# Substitutions in a nanobody against a Bradyrhizobium DUF6950 protein

The target, a DUF6950 domain-containing protein from Bradyrhizobium (possibly one domain of it): MIRLSDYLARVSDRAFAYGGLDCCTFMADWLVGRGFADPMADRRGCYASRGEYEAQMQEEGGIVRSCSRRFRAIGLVGRVKDARAGDVCLVRVPVLMGDGATALGATGAICVSGLLRAVVTPDAGLVLARLPVVCAWGLPDA

The starting nanobody: EVQLVESGGGLVQAGGSLRLSCVASGIISDSTFLAWYRQPPGNERDWVATIVGGSTFYADSVKGRFTVSRDNAKNTLYLQMNSLEPEDTATYYCWDLDDDIWGQGTLVTVSS

The two are predicted to dock like this:
Amino acid sequence: MIRLSDYLARVSDRAFAYGGLDCCTFMADWLVGRGFADPMADRRGCYASRGEYEAQMQEEGGIVRSCSRRFRAIGLVGRVKDARAGDVCLVRVPVLMGDGATALGATGAICVSGLLRAVVTPDAGLVLARLPVVCAWGLPDA
Amino acid sequence: EVQLVESGGGLVQAGGSLRLSCVASGIISDSTFLAWYRQPPGNERDWVATIVGGSTFYADSVKGRFTVSRDNAKNTLYLQMNSLEPEDTATYYCWDLDDDIWGQGTLVTVSS
């Protein structure tokens, strides 16, 4: 099993690419490295652009519904308040709109500690930031 | 398992500088995720800075003033703090993600 620190170190050198290293593959590759089944096995190689990603996500009812179904199917359990290091999650992030306004979107992330999240972004690749969690999934308690 | 010991705290006037050190036992890897946190009096611990791989990350409140670095040969994490402000007054802690281990902390007091 890969350690979270090792995973984040390896991601820190990579550039963002839809279908390569993006918010969904970031979470999925982490879970595979931890020994889980690949939650996006059916989608790998099936998109390579933002438009293709968004179309597939829309088919699944949006990122929250998609992640909930897929993560539960591989044995993760949802968490409301008590996200732990290594949990995968969706976080709210400010998104700059075309007219200069800011809106909140949701993106995939990995919990590091407290409110600190790791996300991958098109502009900077790996970023650490304090971000509010929409929902999180992690290992069941024994 | 790692032990972490912070040092370098003290009393400094606003505008001054300090360099904190965190000596780790048994940590040798470039991939080690090490971070500085601080706990102002009467408040919760708050993230300050992280180094992992070749990358550094900072909280907005310290960006441009603080620099985190690591010397793997000495198993030491550093925090260079410049242009200190009274709101930087806190106990500063070193943290290791993988073992979820905290040091005992070092107090920094920034006077007006």

The site combined a target helix bearing L4, S5, D6, L8, A9 and S12 with strands bearing V112, S113, L116, L126, V127 and L128. The target's R3 and R130 added positive charge. The binder's CDR loops met both helix and strands, while its framework touched the strands. All structures and binding outcomes here came from computation, and none was measured. Each variant was made from the incumbent, the best design so far, and compared with it.

## CDR1 and the target helix

The first variant, F33I, replaced a CDR1 phenylalanine that lay against target S5, L8, V112 and L128. Predicted affinity was much lower. Isoleucine kept the helix contacts but lost target V112 and L128, suggesting that the ring's reach was needed to span helix and strands.

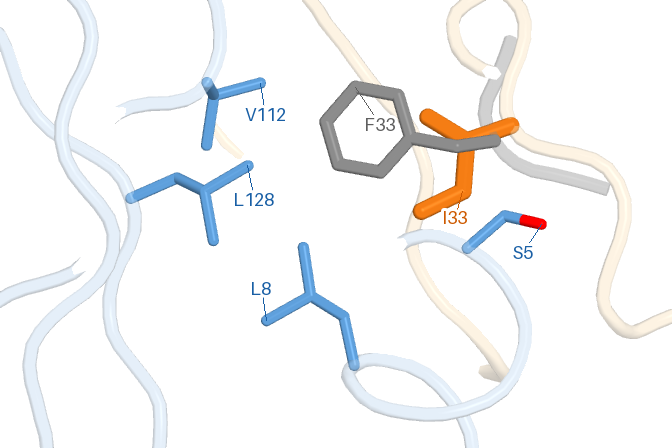
F33I beside target S5, L8, V112 and L128, with the old side chain gray, the new one orange and target residues blue. Each close-up shows one of several predicted models, with close polar atoms joined by dashes; the text follows the consensus of the predictions, so the two can differ.

Next, T32I and G53K changed a CDR1 threonine with no lasting target contact and a CDR2 glycine that grazed target A9 and S12. The pair was predicted to be advantageous, and both substitutions entered the incumbent. Binder I32 rested on target S5 and D6, and K53 on target A9. Hydrogen bonds formed from the binder's D30 backbone to target R3 and from its S55 to target S12, while its S31 let go of target D6. Fuller coverage of the helix probably helped, though neither substitution was tested alone.

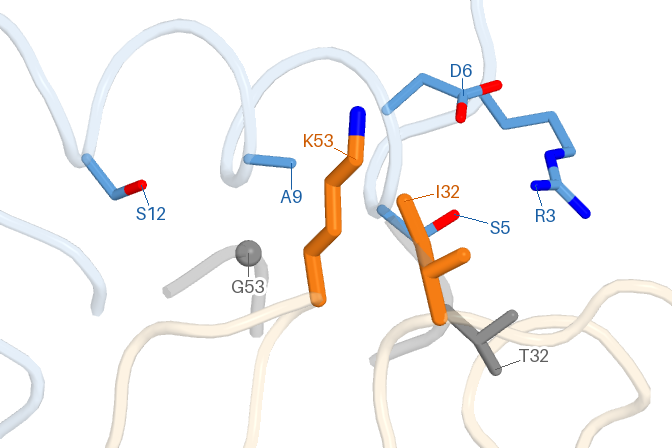
T32I and G53K with target R3, S5, D6, A9 and S12.

I32S shortened that new isoleucine on target S5 and D6, while L97K replaced a CDR3 leucine touching target L4 and S5. The predicted effect was strongly negative, and the binder could not be placed reliably. Trading hydrophobic side chains for polar or charged ones may have undermined its hold on the helix.

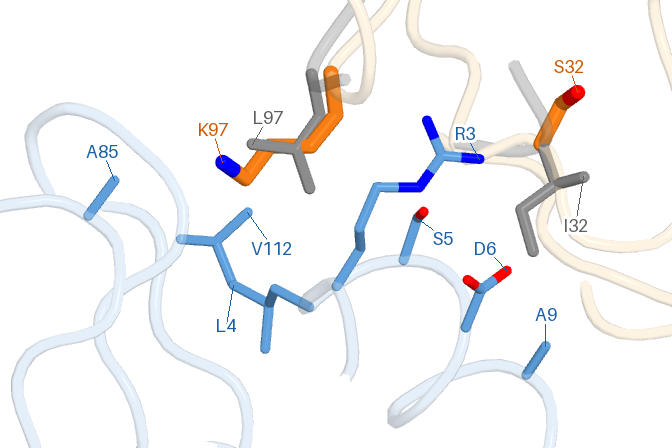
I32S and L97K with target residues including R3, L4, S5 and D6.

## CDR2 beside target S12

D30P and S55D came together. Binder D30 had held target R3 through a salt bridge and a backbone hydrogen bond, and S55 in CDR2 had hydrogen-bonded to target S12. Predicted affinity was lower. Proline made no persistent contact, while D55 kept its hydrogen bond but brought negative charge near target D13. Either change could have been responsible.

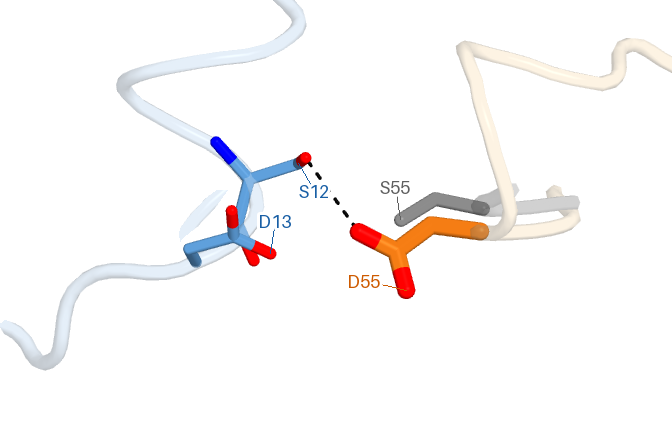
S55D with target S12 and D13.

S55L, made alone, removed the hydroxyl that bonded to target S12. It was predicted to be damaging. Leucine leaned on that serine but could not hydrogen-bond through its side chain, and binder V52 lost touch with target L8. A small polar residue seemed better suited to this spot.

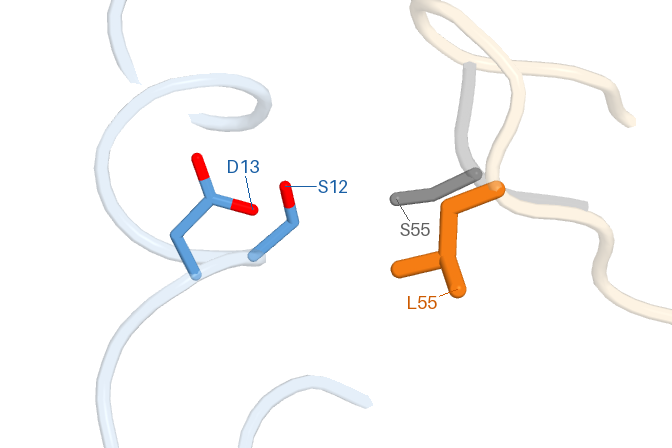
S55L with target S12 and D13.

S55T instead added a methyl group to the binder's partner for target S12. This was predicted to be tolerated, with about the same affinity, and the incumbent kept serine. Threonine retained the hydrogen bond and also nestled against the target serine, consistent with a preference for a small, uncharged hydroxyl side chain.

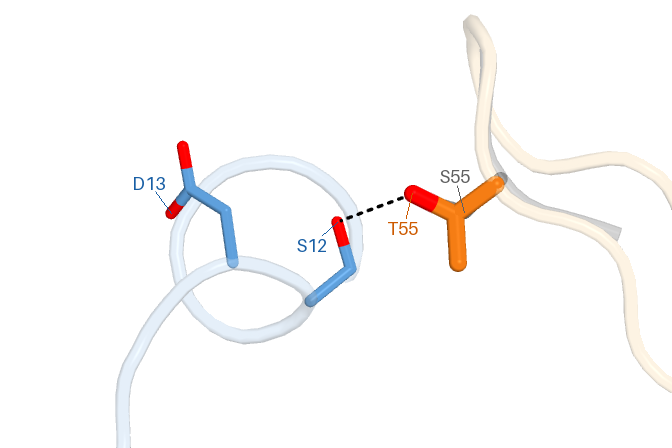
S55T with target S12 and D13.

## CDR3 over the strands

W95H exchanged the CDR3 tryptophan covering target V112 and S113 for a smaller, more polar ring. The predicted effect was negative. Histidine only brushed target S113, and binder D30 and I32 lost contacts as well. New interactions, including a salt bridge from binder K53 to target D13, apparently did not make up for the broad indole surface.

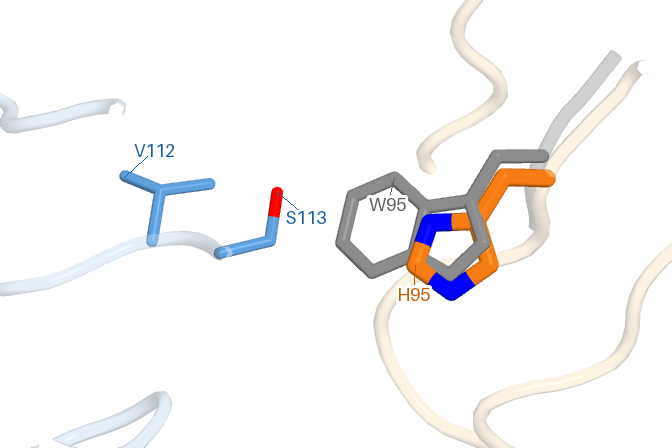
W95H with target V112 and S113.

## CDR1 beside target S5 and D6

I32Q placed an amide where isoleucine had lain against target S5 and D6. Predicted affinity was far lower. Glutamine scarcely reached target S5, and the binder lost both its D30 backbone bond to target R3 and its V52 contact with target L8. This single substitution suggested that nonpolar packing at position 32 helped seat the loop, even against polar target residues, which offer carbon surface too.

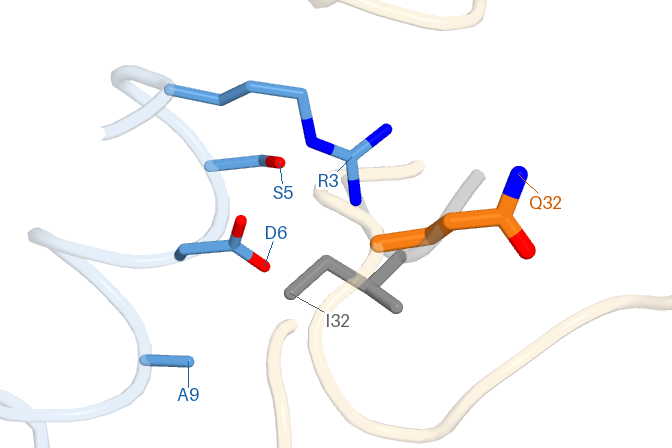
I32Q with target R3, S5, D6 and A9.

D30N with I32D removed the charge paired with target R3 and added one at the position touching target S5 and D6. The combination was predicted to be severely damaging. Binder N30 hardly met target R3, and D32, although touching target A9, sat near the negative target D6. Repulsion and lost packing were plausible causes, but the substitutions' shares could not be separated.

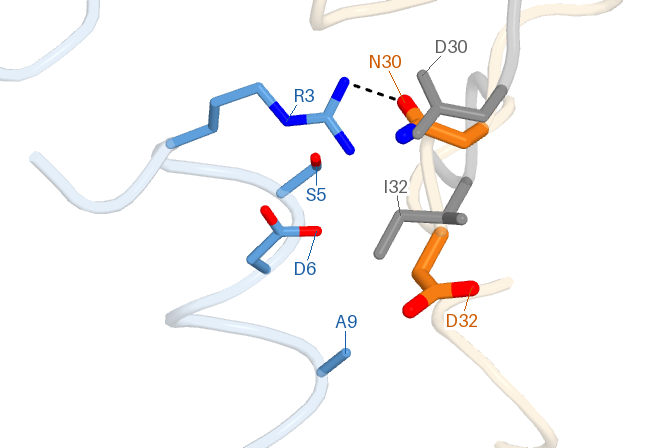
D30N and I32D with target R3, S5, D6 and A9.

## Around target L8

V52L lengthened a CDR2 side chain resting on target L8 and A9. Predicted affinity was higher, and this variant became the incumbent. Leucine touched the same residues, while binder F33, K53 and S55 gave up interactions with target S5, A9 and S12, respectively. The contacts did not explain the gain, although leucine may have filled the space more snugly. The S55 hydrogen bond appeared dispensable in this setting.

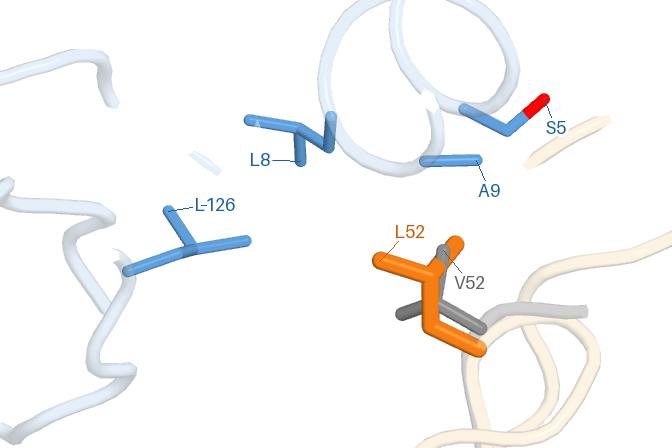
V52L with target S5, L8, A9 and L126.

F33W enlarged the ring lodged among target L8, V112 and L128. The predicted effect was sharply negative, with no dependable placement of the binder. Since isoleucine had also fared badly, the space seemed closely matched to phenylalanine.

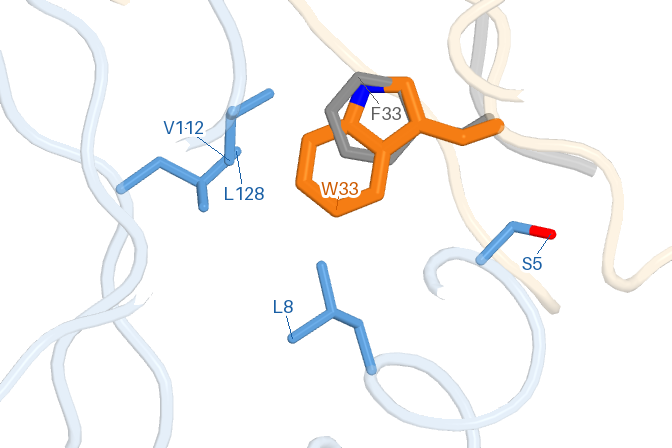
F33W with target S5, L8, V112 and L128.

D30W replaced the residue whose backbone bonded to target R3, while L52V restored valine against target L8 and A9. Predicted affinity was much lower. Binder W30 found no stable partner, and V52 still touched both helix residues. Undoing the earlier gain probably explained part of the drop, and the bulky tryptophan may have added to it.

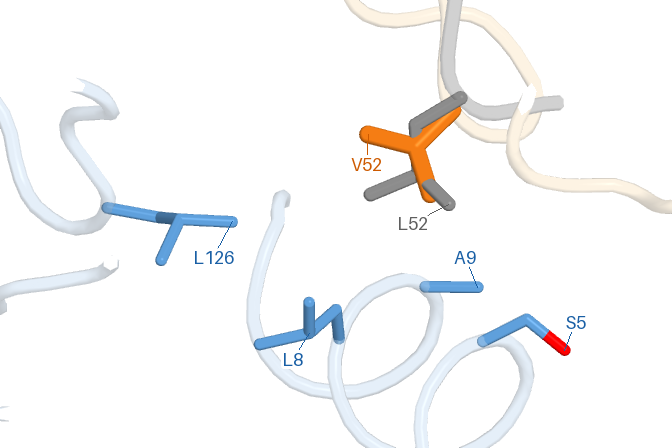
L52V with target S5, L8, A9 and L126.

## The three loops along the helix

L97E put a carboxylate on the CDR3 position touching target L4. It was predicted to be damaging. Glutamate still met that leucine, and binder D30 regained its salt bridge to target R3, so no lost contact explained the result. The likely cost was holding a charge against a hydrophobic surface.

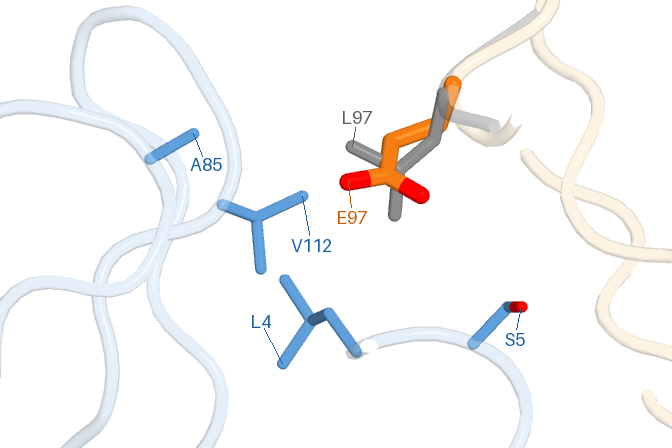
L97E with target L4, S5, A85 and V112.

L52F introduced a ring where leucine had met target L8 and A9. The predicted effect was strongly negative. Phenylalanine kept those neighbors and reached target L126, but binder I32 came off the helix and D30 lost its bond to target R3. The extra bulk may have displaced CDR1, so that a local gain in contact cost more elsewhere.

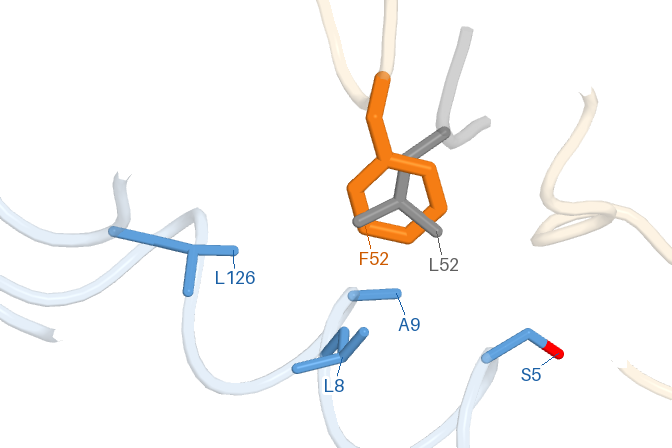
L52F with target S5, L8, A9 and L126.

I32W and F57Y enlarged the isoleucine on target S5 and D6 and added a hydroxyl to the CDR2 ring on target L126 and L128. Predicted affinity was far lower. Yet binder W32 kept the old contacts, reached target A9 and hydrogen-bonded to target D6, while Y57 traded target L126 for V127. The contacts offered no clear explanation, and neither substitution could be singled out.

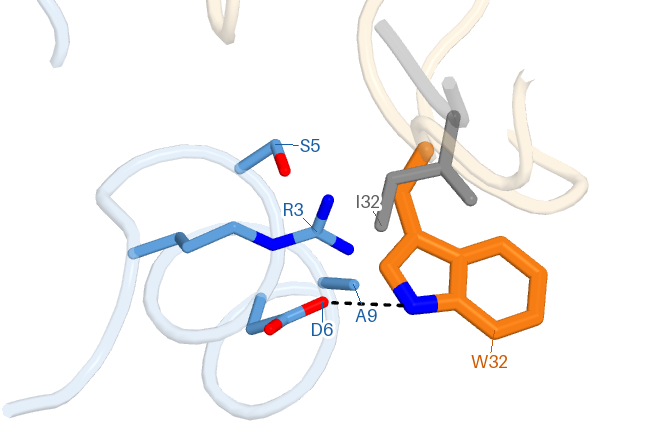
I32W with target R3, S5, D6 and A9.

D30Q neutralized and lengthened the CDR1 residue whose backbone bonded to target R3. It was predicted to be tolerated, with essentially unchanged affinity, and was not carried forward. The bond persisted, suggesting that the main chain mattered more here than the charge.

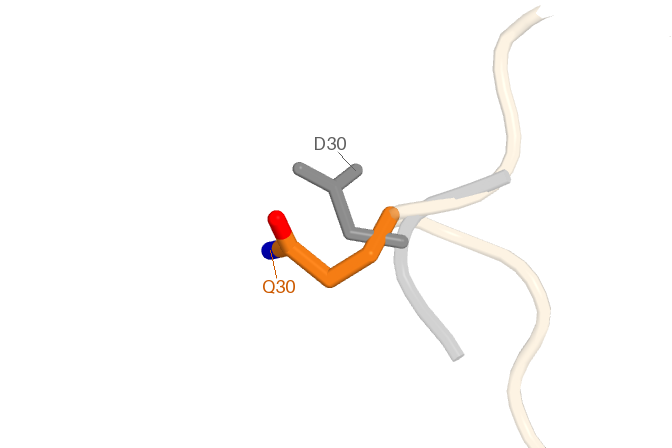
D30Q, with no target residue near enough to be drawn.

## The whole interface

The best design carried T32I, V52L and G53K. Its predicted affinity was much higher than the starting nanobody's, and its interface was modelled with confidence.

Its sequence: EVQLVESGGGLVQAGGSLRLSCVASGIISDSIFLAWYRQPPGNERDWVATILKGSTFYADSVKGRFTVSRDNAKNTLYLQMNSLEPEDTATYYCWDLDDDIWGQGTLVTVSS

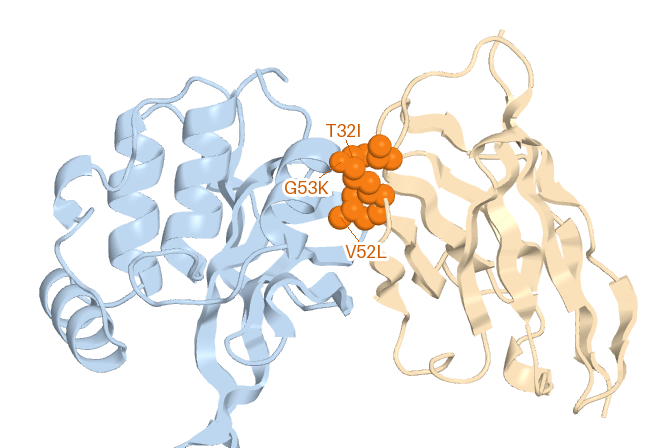
The final complex, with the target pale blue, the binder pale orange and the side chains changed by T32I, V52L and G53K as orange spheres.

The predictions favored closely sized hydrophobic side chains on the binder: I32 against target S5 and D6, F33 spanning helix and strands, L52 on target L8 and A9, W95 over target V112 and S113, and L97 on target L4. Position 55 accepted serine or threonine, and position 30 aspartate or glutamine. Binder K53 arrived with I32, so its own contribution remained unknown.

Around these, binder W47, T50 and F57 covered the target's strand leucines, Y37 hydrogen-bonded to target S113, and binder D46 and D98 paired with target R130 and R3, although none was varied alone. The predictions argued against polar replacements at 32, charge at 97, a small polar ring at 95, leucine at 55, isoleucine or tryptophan at 33, and phenylalanine at 52. Across the hydrophobic center, they favored a close fit over added bulk.